The target was a bacterial HMA domain-containing protein.

Target sequence: MNTQIIYITGTHCPACKKLIERKISGINNVISVSVDFETGETIIESKRPIEKAEINLSLEGMPYEQKD

Starting binder sequence: GVLMEIYRLVEEEDPSVGSFMFFVVYEFENEGERAAERVARELREDMSRREVLRRLERMIRILRRLSRRYPRYRRDIRRYIRYAERVYRFVAQ

The two are predicted to dock like this:
Amino acid sequence: MNTQIIYITGTHCPACKKLIERKISGINNVISVSVDFETGETIIESKRPIEKAEINLSLEGMPYEQKD
Amino acid sequence: GVLMEIYRLVEEEDPSVGSFMFFVVYEFENEGERAAERVARELREDMSRREVLRRLERMIRILRRLSRRYPRYRRDIRRYIRYAERVYRFVAQ
Repeated sequence: MNTQIIYITGTHCPACKKLIERKISGINNVISVSVDFETGETIIESKRPIEKAEINLSLEGMPYEQKD
Repeated sequence: GVLMEIYRLVEEEDPSVGSFMFFVVYEFENEGERAAERVARELREDMSRREVLRRLERMIRILRRLSRRYPRYRRDIRRYIRYAERVYRFVAQ
């Protein structure tokens, strides 16, 4: 079981968390996603480490970008 | 896309309204007119009725100003305002 903490920019509204959680949850082997829209802190629980590229692809076309 | 272009203009005026608008418009563009009730319900999960209505009013005000200033977006902005008005009706009832 893997836990990752990432930070996503562009989250200025509670509704943003819903979109981001839905998109990242669609990545294979992701179990749960929790976004704090105020800080951008995103906690991902998964069966394997999730690559930055997979996360970036899931957020494509939206104003949300992964930091570092 | 046109949504991202308009989003950036709204964000420059008010980042929280920009993000809010993006959510509303994105859901309507993907689900069509059926999105109104679900969007209203989801917004109310995190915001009071008054807060949602106030945010929708600000979204519409900003979009109307942008429509006058940027004629090339007028058609898309009118559509976005209609989405906001649909959500408003569900929240206000």

All structures and binding effects described here were predicted by computation, not measured.

## Trial 1: G1S/S16T/M47W

G1S/S16T/M47W ranked better than the starting design and became the template, the design on which further substitutions were made. In a binder loop, M47 had made no lasting contact, whereas W47 lay against target C13 and P14. S1 stayed clear of the target, and T16 in helix 2 only grazed it. Binder F23 gained contact with target K18, while binder S19 loosened from target H12. The broad tryptophan ring plausibly helped by covering nonpolar surface, but it was not tested alone.

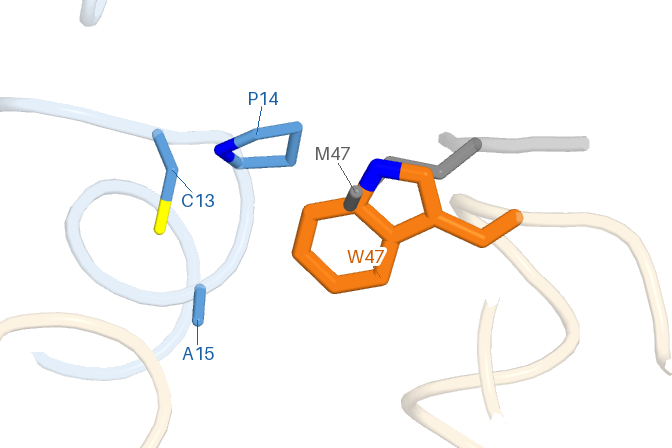
M47W beside target C13, P14 and A15, with the old side chain gray, the new one orange and target residues blue. Here and below, any dashes link polar atoms that lie close in one sampled model; only those that persist from model to model count as bonds in the text.

## Trial 2: E27L

E27L scored level with the template and was not kept. In helix 2, glutamate had formed a salt bridge with target R22, which leucine merely brushed. Binder E31 paired with R22 instead, perhaps making up the loss.

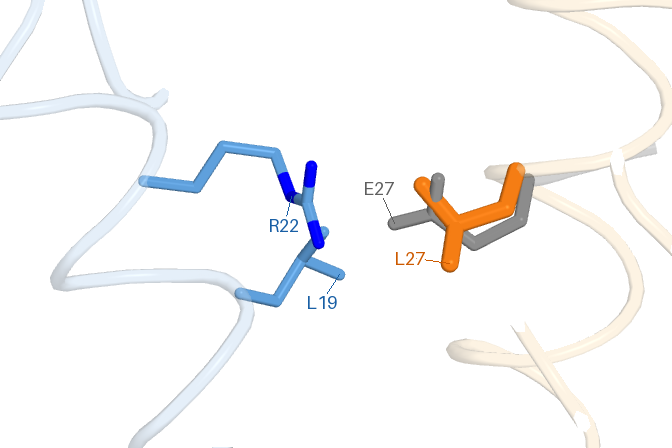
E27L with target L19 and R22.

## Trial 3: M4D/Y7K

M4D/Y7K was expected to be a far weaker binder and was dropped. In helix 1, M4 had rested against target M62 and P63, and Y7 against P63. The variant could not be placed reliably, so its contacts were unknown. Charged side chains probably suited this nonpolar patch poorly, since they are costly to remove from water.

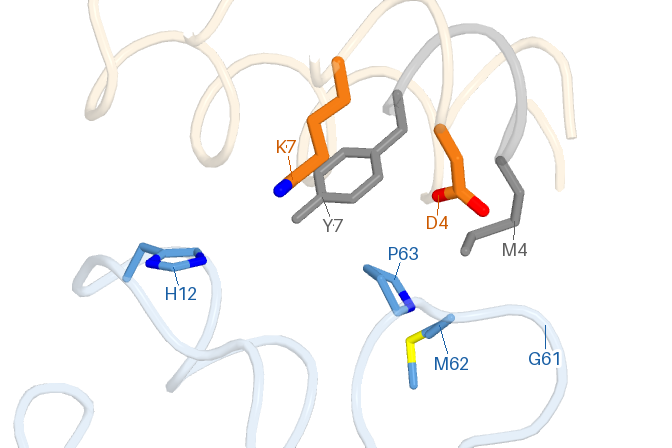
M4D/Y7K with target H12, G61, M62 and P63.

## Trial 4: E57R

E57R left the ranking about the same, and the template stood. This charge reversal lay in helix 4, where neither side chain engaged the target.

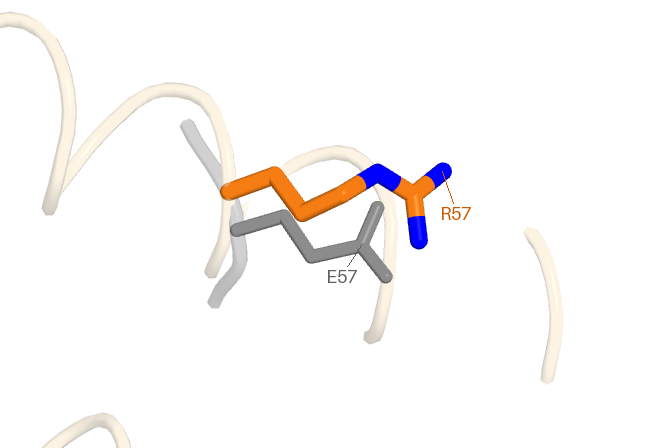
E57R, with no target residue near enough to draw.

## Trial 5: M4Q/Y7W

M4Q/Y7W scored far below the template and was discarded. No dependable binding arrangement emerged to replace the helix 1 contacts with target M62 and P63. Neither new residue was charged; glutamine's polarity, tryptophan's bulk or both may have spoiled the fit.

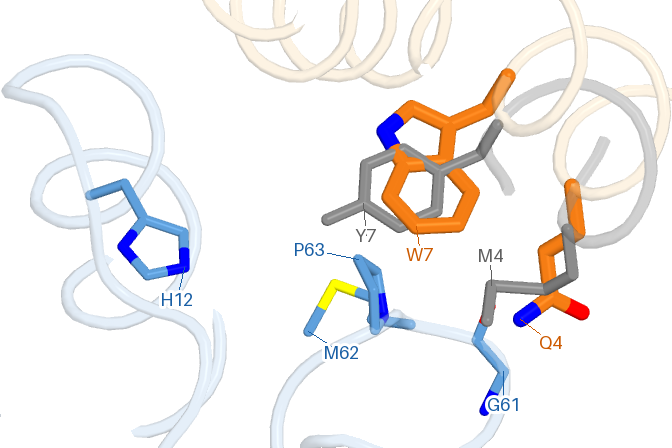
M4Q/Y7W with target H12, G61, M62 and P63.

## Trial 6: S19G

S19G was expected to be a stronger binder and became the template. The serine in helix 2 had lightly touched target H12, C13 and C16, and glycine was similarly marginal against C13, A15 and C16. Removing the side chain may have let the helix sit more comfortably, though these faint contacts did not establish why it helped.

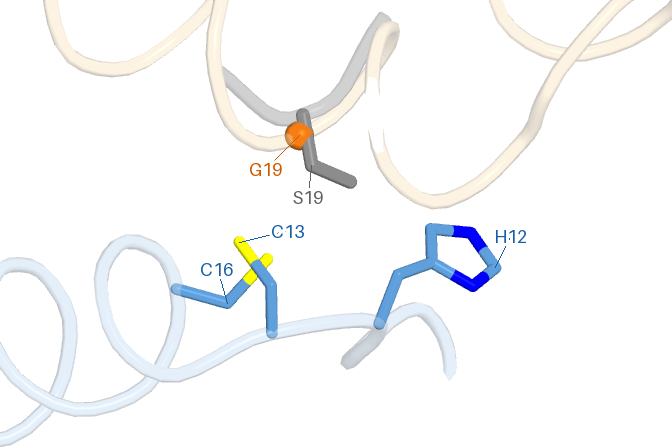
S19G with target H12, C13 and C16.

## Trial 7: Y7K

Y7K alone ranked far worse and was rejected. Lysine still met target P63, as tyrosine had, but the surrounding interface frayed. Target H12 lost its hydrogen bond with binder E11 and its contact with binder P15, while binder W47 parted from target C13. A positive charge here seemed to disturb contacts beyond its own.

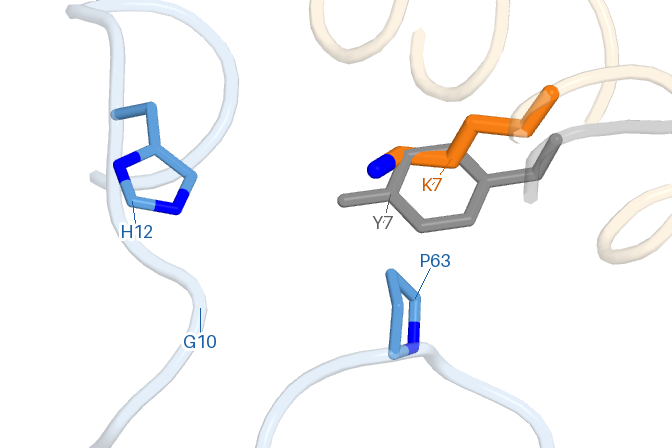
Y7K with target G10, H12 and P63.

## Trial 8: E11H/T16H/F22S

E11H/T16H/F22S fell far below the template and was not retained. E11 had hydrogen-bonded to target H12, T16 had skimmed H12 and C13, and F22 in helix 2 had nestled against target L19, M62 and P63. The variant had no trustworthy placement. Trading a large hydrophobic ring for a small polar serine was a likely cause, although either histidine could have contributed.

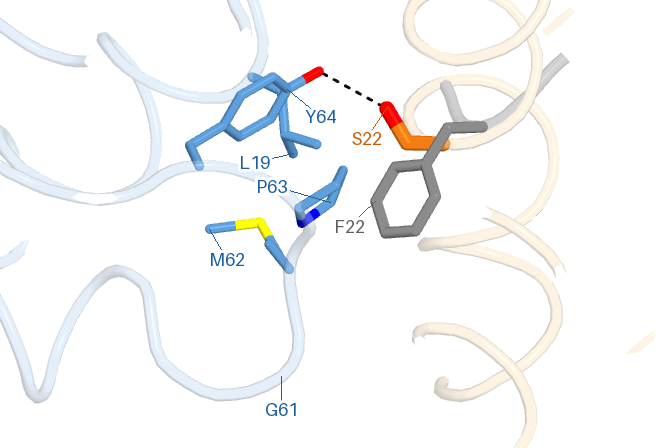
F22S with target L19, G61, M62, P63 and Y64.

## Trial 9: G18A

G18A scored above the template and replaced it. Neither residue made a sustained target contact, but binder W47 now also reached target A15. Alanine favors helices more than glycine does, so it may have steadied helix 2, which carried much of the interface.

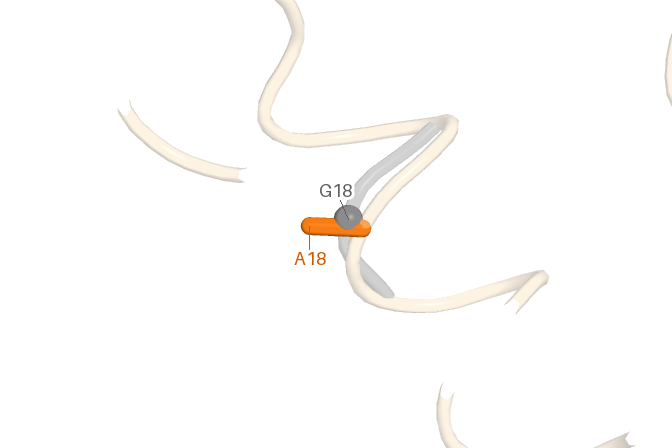
G18A, with no target residue close enough to show.

## Trial 10: M4Y/Y7M/D46F

With M4Y/Y7M/D46F, the design ranked far worse and was set aside. Y4 kept contact with target M62 and P63, and M7 with P63, but Y7's hydrogen bond to target H12 was gone. In helix 3, D46 had touched target P14 and formed a salt bridge with K18; F46 spread over P14, A15, K17 and K18 without that charge pairing.

Binder F23 and Y26 gained packing against target L19 and K23, respectively, while binder F23 and E42 lost it at K18, and W47 at A15. The new nonpolar contacts apparently could not offset the losses, though no single substitution could be blamed.

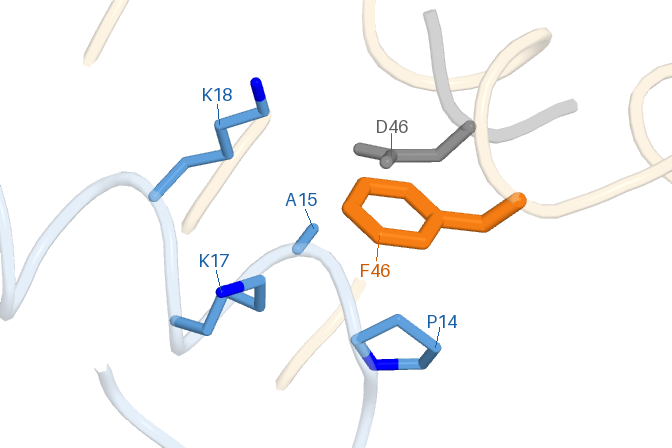
D46F with target P14, A15, K17 and K18.

## Trial 11: P15Y/F23V

P15Y/F23V was expected to be a much weaker binder, so the template stayed. Both positions lay in helix 2. Y15 retained proline's contact with target H12, while V23 met target A15 and C16 in place of A15 and K18. Binder F20 gained target C13, but the binder lost E11's hydrogen bond to H12, D46's salt bridge to K18 and W47's contact with A15. Either size change could have shifted how the binder sat.

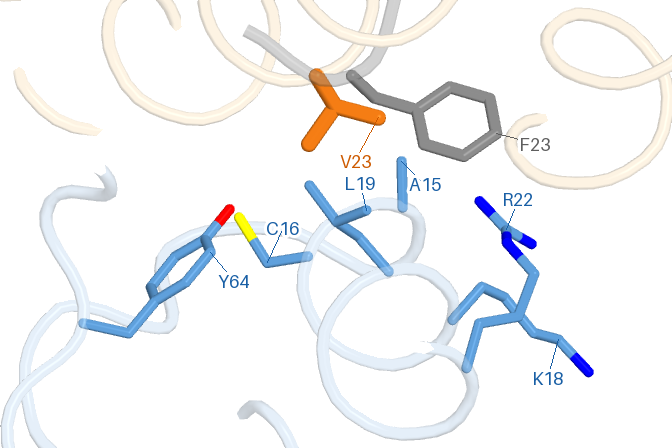
F23V with target A15, C16, K18, L19, R22 and Y64.

## Trial 12: R34G

R34G made no clear difference to the ranking and was not adopted. This helix 3 position had no stable target contact before or after, and the helix apparently tolerated glycine's flexibility.

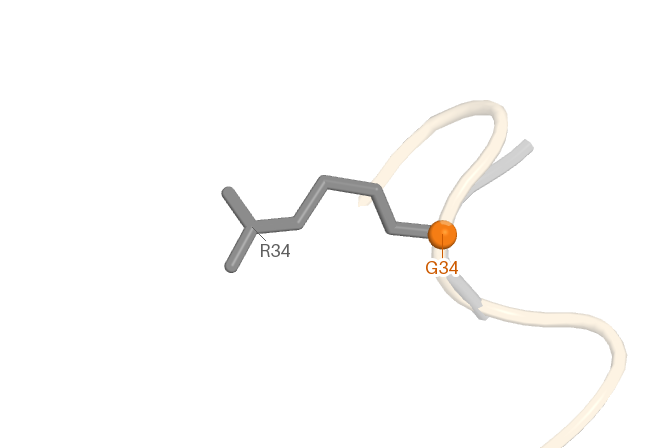
R34G, with no target residue within drawing range.

## Trial 13: E27L

E27L, tried on the updated template, again ranked about the same and was left out. The salt bridge to target R22 gave way to a glancing contact, this time with no new bridge appearing. Binder E42 already paired with R22, which may have made E27 dispensable.

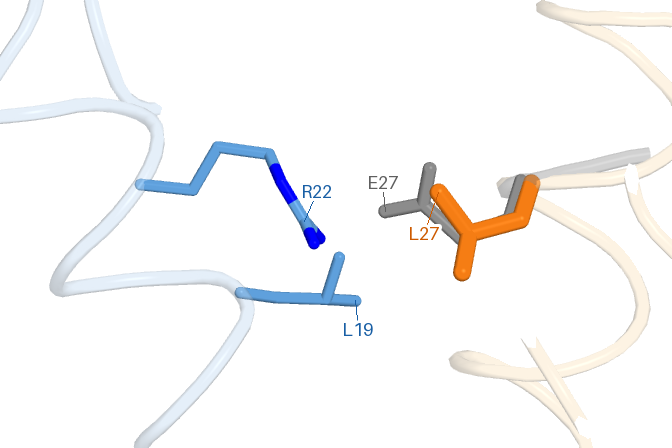
E27L beside target L19 and R22.

## Trial 14: F22T/E42L

F22T/E42L scored far below the template and went no further. Of F22's target partners, L19, M62 and P63, the short threonine reached only P63. In helix 3, L42 preserved contact with target K18 but lost glutamate's salt bridge to R22. Both the lost hydrophobic cover and the lost charge pair could have mattered.

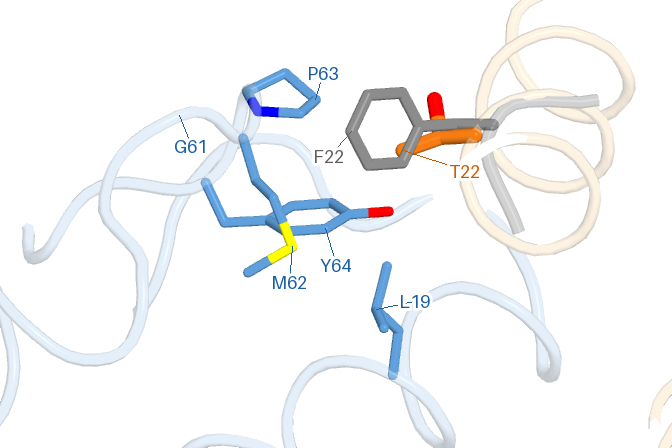
F22T with target L19, G61, M62, P63 and Y64.

## Trial 15: F20I/E85R/R86L

F20I/E85R/R86L ranked alongside the template and was not carried forward. Like phenylalanine, I20 only brushed target C13 and A15, and the two helix 5 positions stayed out of the interface. Binder W47 lost contact with target A15 at no evident cost.

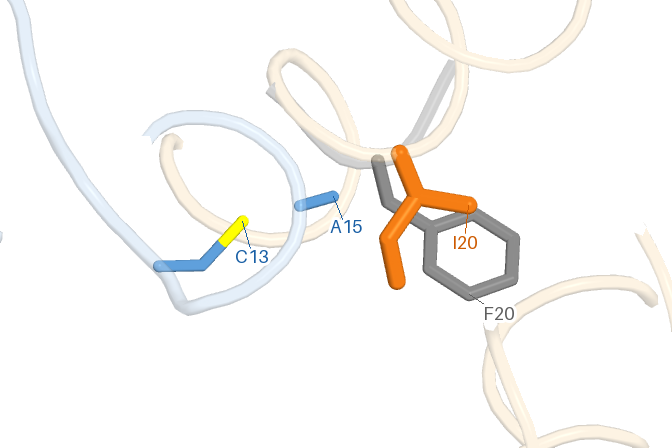
F20I with target C13 and A15.

## Trial 16: F28I/R55Y

F28I/R55Y ranked better and became the template. Neither position 28 in helix 2 nor position 55 in helix 4 held a target contact before or after, so contacts did not explain the gain. A change in the binder's own packing was one possibility.

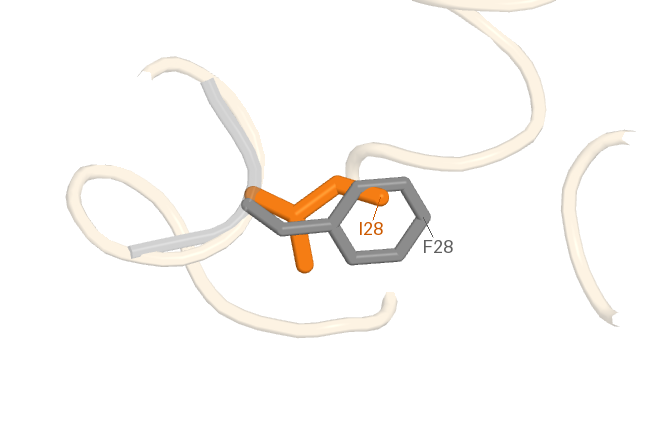
F28I, with no target residue near enough to appear.

## Trial 17: Y7Q

Y7Q scored about even with the template, which was retained. Glutamine kept contact with target P63 but lost the hydrogen bond to H12, and binder M4 exchanged target P63 for G61. Set beside Y7K, this suggested that lysine's charge or shape had been the problem, more than loss of the ring.

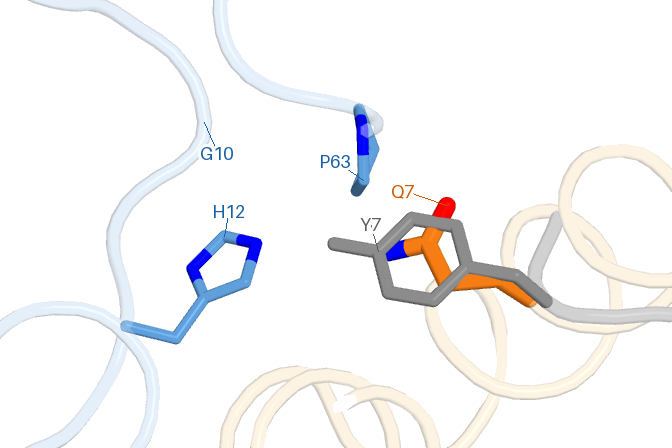
Y7Q with target G10, H12 and P63.

## The resulting design

The best design came from trial 16, carried G1S/S16T/G18A/S19G/F28I/M47W/R55Y and ranked far better than the start, with a confidently predicted interface.

Final binder sequence: SVLMEIYRLVEEEDPTVAGFMFFVVYEIENEGERAAERVARELREDWSRREVLRYLERMIRILRRLSRRYPRYRRDIRRYIRYAERVYRFVAQ

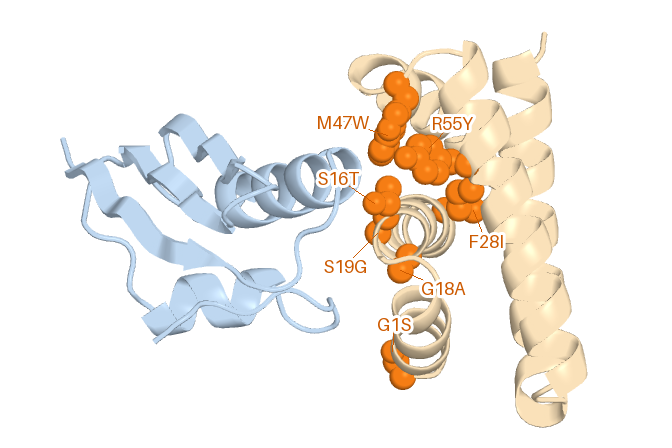
The final complex, with the target pale blue, the binder pale orange and side chains that differ from the start as orange spheres.

## What the predictions favored

The predictions favored hydrophobic cover for target L19, M62 and P63, supplied by binder M4, Y7, F22 and Y26, with F23 against target A15 and K18. Around this core, binder Y7, E11 and P15 met target H12, and the acidic E42, E45 and D46 paired with target R22 or K18. Glycine at binder position 19 and alanine at 18 each helped alone, while tryptophan at 47, covering target C13 and P14, arrived within a favorable combination.

The clearest thing to avoid was lysine at binder position 7, where neutral tyrosine and glutamine both served. Combinations that replaced M4, shrank F22 or F23, or removed the charge at 42 or 46 also ranked far worse, although their individual effects were not separated. Binder E27, F20 and the noncontacting positions 34, 57, 85 and 86 tolerated the substitutions tried.